The binder covers a patch of beta strands on the CRISPR-associated endoribonuclease Cas2, along with a neighbouring helical stretch and the C-terminal tail. It is a 69-residue minibinder that meets this surface through its second and third helices.

Target sequence: MQVLITYDVKTSSKTGNKRLRQVAKICTNYGQRVQNSVFELNIYPSDLVKIKSQLKKVIDLEEDSIRIYNLGKNWERRVESLGKDETYNPEKDLLII

Starting binder: SYYREAQELFRELERARDEGDKRGYRRLFRRLYRVVRRADREAPEEEALQVRKLFIIANAAGKQLARSQ

Folding the sequences together gives this model.
Amino acid sequence: MQVLITYDVKTSSKTGNKRLRQVAKICTNYGQRVQNSVFELNIYPSDLVKIKSQLKKVIDLEEDSIRIYNLGKNWERRVESLGKDETYNPEKDLLII
Amino acid sequence: SYYREAQELFRELERARDEGDKRGYRRLFRRLYRVVRRADREAPEEEALQVRKLFIIANAAGKQLARSQ
Repeated sequence: MQVLITYDVKTSSKTGNKRLRQVAKICTNYGQRVQNSVFELNIYPSDLVKIKSQLKKVIDLEEDSIRIYNLGKNWERRVESLGKDETYNPEKDLLII
Repeated sequence: SYYREAQELFRELERARDEGDKRGYRRLFRRLYRVVRRADREAPEEEALQVRKLFIIANAAGKQLARSQ
């Protein structure tokens, strides 16, 4: 499955920078970094379960947000979320208007 | 092609980001979203997937731009 993972983190502090490094390390074990906080993975569903578990342990669940996009058909209905703003909502999550 | 259209918009989005042009970025992003919707409906899956990638990357960058001063 082809997946994009986006990580929304405030790097104005040392702890935010450390979390971004940790997230990048987890994601780049399975794929590649395509932007500072965007990662592209081609993985099995079982790998994604492991990756989500690892990510939950390193992000700040109250301040950080991860989106996981399965790039196949129905991709807009298959967006998963970790941390802040648990549910993908196009009206809230897209840079629209 | 839809992918070529999306690539051109993505380059414009990168320029708008580099210039700090938040209004221009938002306007270009809306155009890219329309391309995504058309590609999902009409393009081969391979091409539509590439357009989705550009869109998701642009959305993430746009959120960062919206926060920056």

All structures and outcomes here are computed predictions, and none comes from an experiment. Each variant is built on the current lead, initially the starting binder, and compared with it. Mutations are always in the binder.

After the I57R mutation, does predicted binding go down?

Prediction: Yes, sharply. On helix 3, isoleucine rests against target Q35. With the longer, charged arginine, the binder cannot be placed reliably, so there are no contacts to explain the drop.

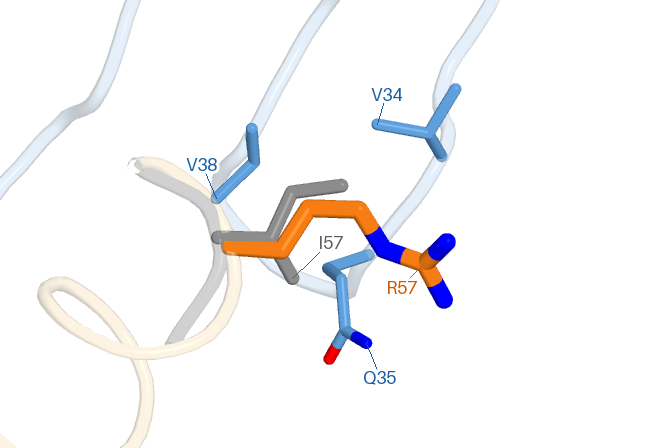
I57R overlaid on the earlier pose near target V34, Q35 and V38, with the old side chain gray, the new one orange and target residues blue. Only one of the repeated predictions is pictured each time, with dashes for its possible hydrogen bonds; the description keeps to bonds found in a majority of the models.

Were the binder to carry Y25L and A60H, how would it fare?

Prediction: Likely on par with the current lead. L25 picks up target I97. H60 keeps alanine's contact with target T6, reaches Y7, D8 and V38, and hydrogen-bonds to S37 and the Y7 backbone. Binder K53 loses target L4. The added contacts bring no net gain, and neither mutation is kept.

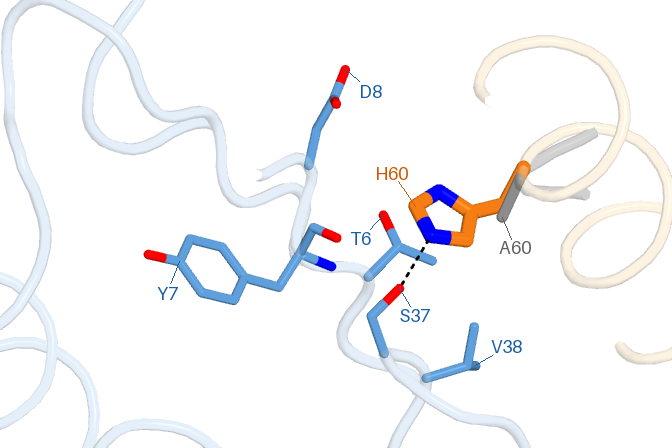
A60H with target T6, Y7, D8, S37 and V38.

Would the A66S variant be expected to lose grip?

Prediction: No, its grip stays about the same. Neither alanine nor serine steadily touches the target from this spot near the end of helix 3. Alanine stays.

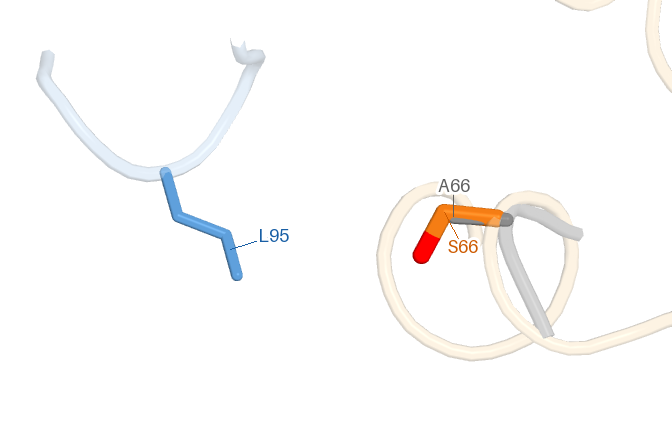
A66S with target L95.

Do R30K and D40N improve the modelled fit?

Prediction: No, binding worsens greatly. On helix 2, lysine loses arginine's packing and hydrogen bond at target I97. Asparagine only grazes target W75, whose indole NH had a hydrogen-bond partner in aspartate. Either loss could be responsible.

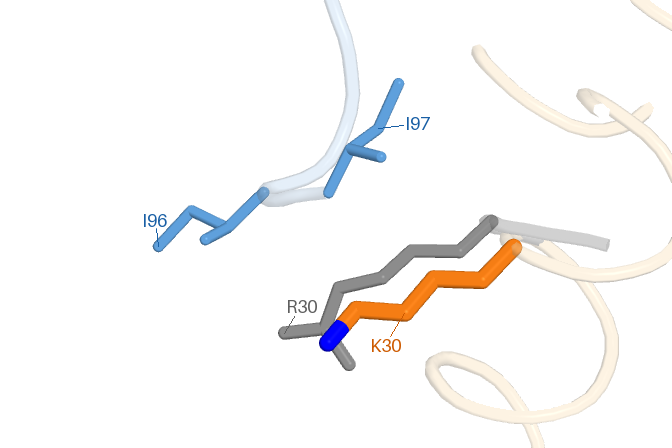
R30K with target I96 and I97.

What is the computed outcome of R52H with R67Q?

Prediction: A large reduction in binding. Histidine still lies against target L71 and W75, but lacks arginine's hydrogen bonds to the L71 and G72 backbone. Neutral Q67 gives up the salt bridge to target D8. Both polar links may matter, though their effects cannot be separated.

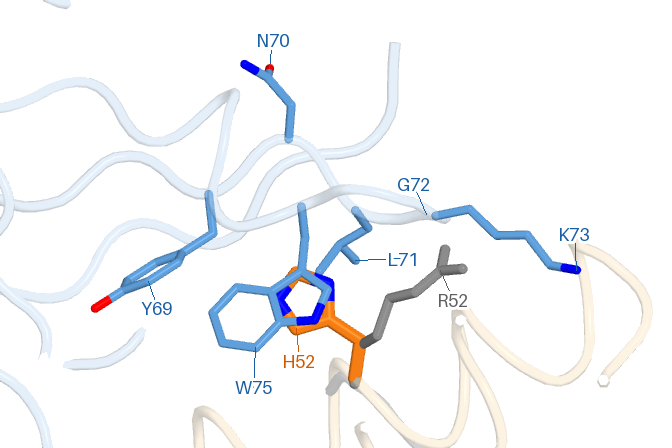
R52H with target Y69, L71, G72 and W75.

Does predicted binding fall after N59H?

Prediction: No, it rises. Asparagine only brushes target Y69 and D93, whereas histidine settles against Y88, P90 and D93 and hydrogen-bonds to D93. Binder F29 also gains target P90. A ring with polar nitrogens plausibly suits this patch, offering both a flat packing face and a partner for the carboxylate. N59H joins the current lead.

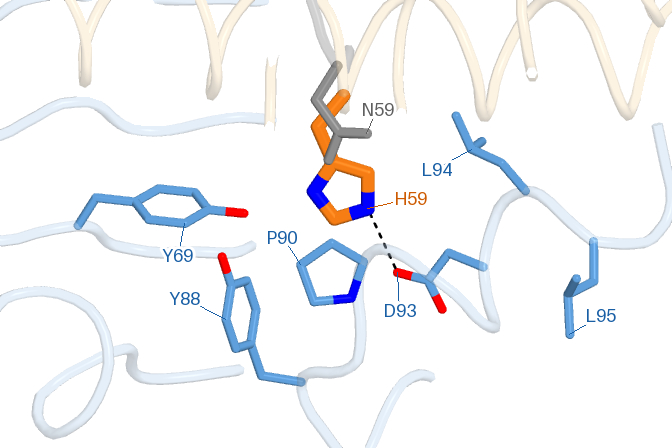
N59H with target Y69, Y88, P90 and D93.

How would a binder carrying Y33R and L49I compare with the current lead?

Prediction: Probably about level. Y33 hydrogen-bonds to target E76 and touches P90 and E91; arginine trades this for a salt bridge to E91, which may compensate. I49 holds target L71 but drops Q2. The pair is not adopted.

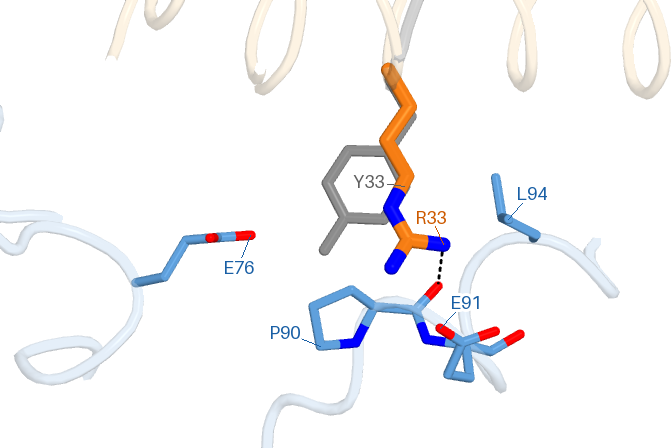
Y33R with target E76, P90, E91 and L94.

If the F55P variant were made, would its modelled grip loosen?

Prediction: Yes, it would. Phenylalanine lies against target W75 and P90, while proline merely skims L94. Proline removes the aromatic surface and, lacking a backbone NH, may also disturb helix 3.

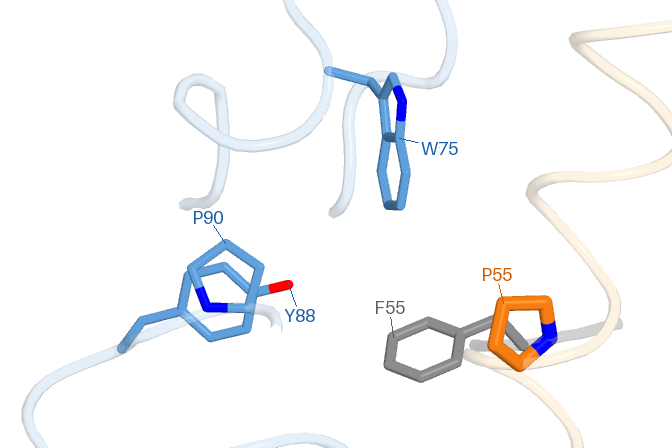
F55P with target W75, Y88 and P90.

Does R26M improve complementarity in the model?

Prediction: No, binding is essentially unchanged. Methionine keeps arginine's contact with target L95 and adds L94. The charge seems dispensable beside these leucines, but the current lead retains R26.

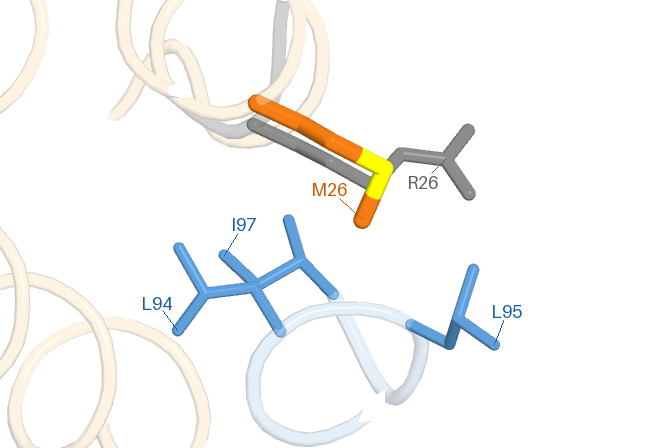
R26M with target L94, L95 and I97.

What do K22F and R52F do to predicted binding?

Prediction: They reduce it greatly. Position 22 touches target I97 either way. F52 spreads over target Y69, L71 and W75 but cannot supply arginine's hydrogen bond to the L71 backbone. As with R52H, packing seems a poor substitute for that bond, although both variants carry a second mutation.

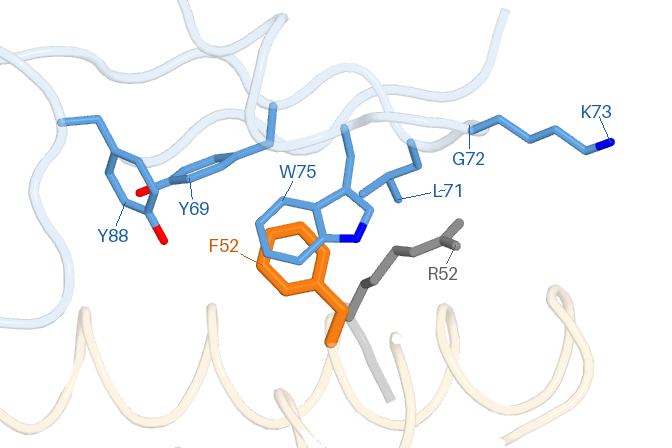
R52F with target Y69, L71, G72 and W75.

With I56M, does computed binding go down?

Prediction: Yes, a long way. Methionine keeps isoleucine's partners, target L4, Y69 and W75, and adds L71, so the local contacts do not explain the loss. Helix 2 contacts shift, with binder F29 leaving target P90. Perhaps compact, branched isoleucine seats the binder better than a longer side chain.

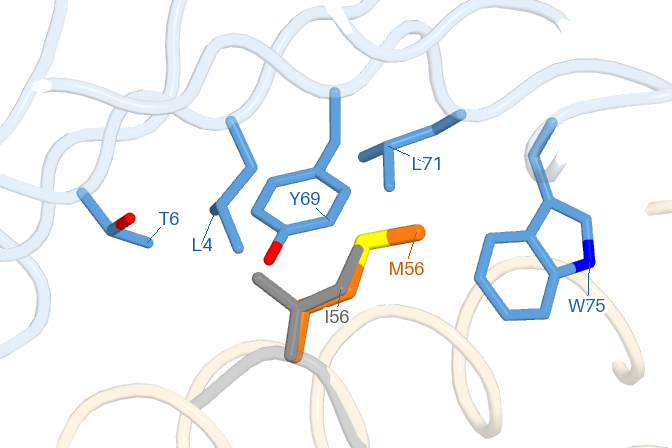
I56M with target L4, Y69, L71 and W75.

Were Y33K and E45L introduced, how would the binder do?

Prediction: Likely far worse than the current lead. K33 loses tyrosine's contacts with target E76, P90 and E91 and, unlike arginine earlier, forms no salt bridge in exchange. L45 loses glutamate's faint contacts around target K73. The uncompensated loss at position 33 is a plausible cause, but E45L may contribute.

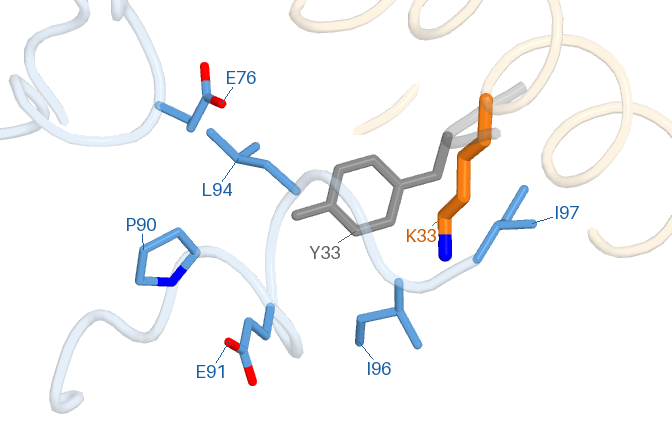
Y33K with target E76, P90, E91 and L94.

Would a variant with G62S and K63N be expected to lose its hold?

Prediction: Yes, by a wide margin. Serine reaches target I97, where glycine had only grazed L94. K63 forms salt bridges with target D8 and D85, despite the nearby positive charge of target R67; asparagine forms neither. Losing these charge pairs may be the cost, though G62S cannot be excluded.

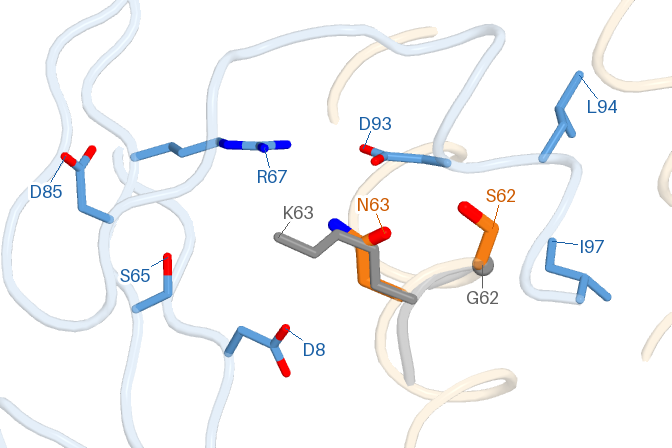
K63N and G62S with target D8, R67, D85, D93, L94 and I97.

Do I56F and G62F give a better modelled fit?

Prediction: No, binding is much worse. F56 keeps target Y69 and W75 but exchanges L4 for L71. F62 reaches target I97, which binder K22 loses. The result agrees with I56M in suggesting a strict shape preference at position 56, though the new bulk at 62 may also count.

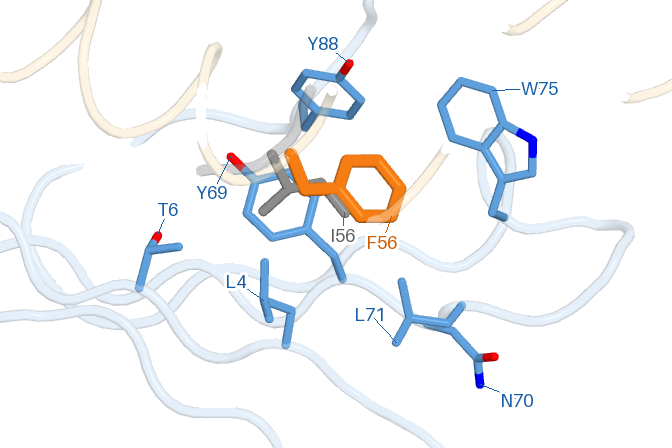
I56F with target L4, Y69, L71 and W75.

What is the computed outcome of L49I together with I57R?

Prediction: An improvement in binding. R57 lies against target Q35 as isoleucine did, and adds hydrogen bonds to it through both side chain and backbone. I49 keeps target L71 and releases Q2, while binder R52 gains a hydrogen bond to the target G72 backbone. Both mutations enter the current lead.

The new bonds may help, yet I57R alone fares far worse in the starting binder, and L49I with Y33R makes little difference. Arginine's value appears to depend on I49, H59 or both, for reasons the contacts do not reveal.

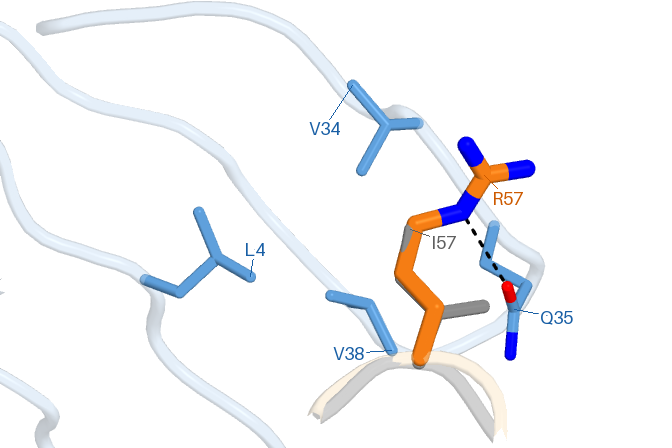
I57R with target L4, V34, Q35 and V38.

After F10T and R57S, does predicted binding decline?

Prediction: Yes, it does. Short serine loses the hydrogen bonds to target Q35 and hardly reaches it or V38. On helix 1, threonine loses phenylalanine's slight touch on target Q35. This fits a role for R57, although F10T could also affect the binder's fold.

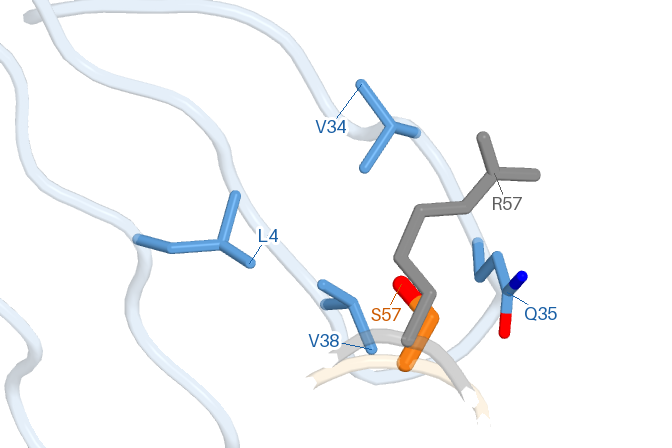
R57S with target L4, V34, Q35 and V38.

The best design overall carries L49I, I57R and N59H. It is predicted to bind far better than the starting binder, with a confidently modelled interface.

Final binder: SYYREAQELFRELERARDEGDKRGYRRLFRRLYRVVRRADREAPEEEAIQVRKLFIRAHAAGKQLARSQ

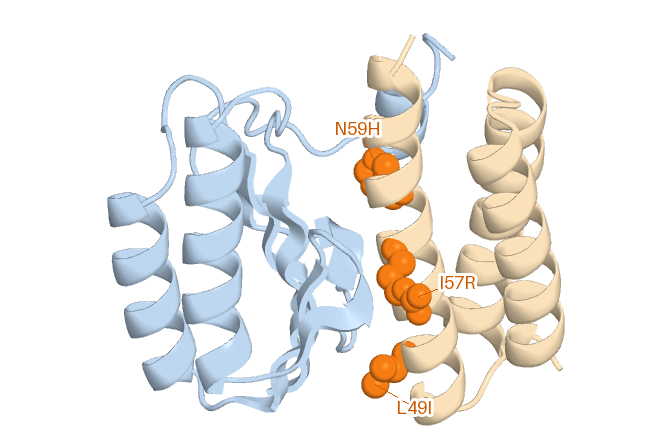
The whole final complex, with the target pale blue, the binder pale orange and the side chains from L49I, I57R and N59H as orange spheres.

What does this target want from a binder?

The predictions favor a helix with well-fitted nonpolar side chains at its centre: isoleucine at binder position 56 against target L4, Y69 and W75, and phenylalanine at 55 against target W75 and P90. Histidine at 59, meeting target Y88, P90 and D93, is the only gain traced to a single mutation.

Around that centre, on evidence from paired mutations, they favor long, positively charged side chains: R52 for the target backbone at L71 and G72, K63 and R67 for target D8, and R57 for target Q35 when I49 and H59 are present. On helix 2, they favor keeping D40 for target W75 and a residue at 33 that engages target E76 or E91.

They disfavor proline at binder position 55, longer or bulkier side chains at 56, and swaps that strip those polar links without replacement. Binder positions 25, 26, 60 and 66 appear to tolerate the changes tried, but extra contacts alone are no promise of better predicted binding.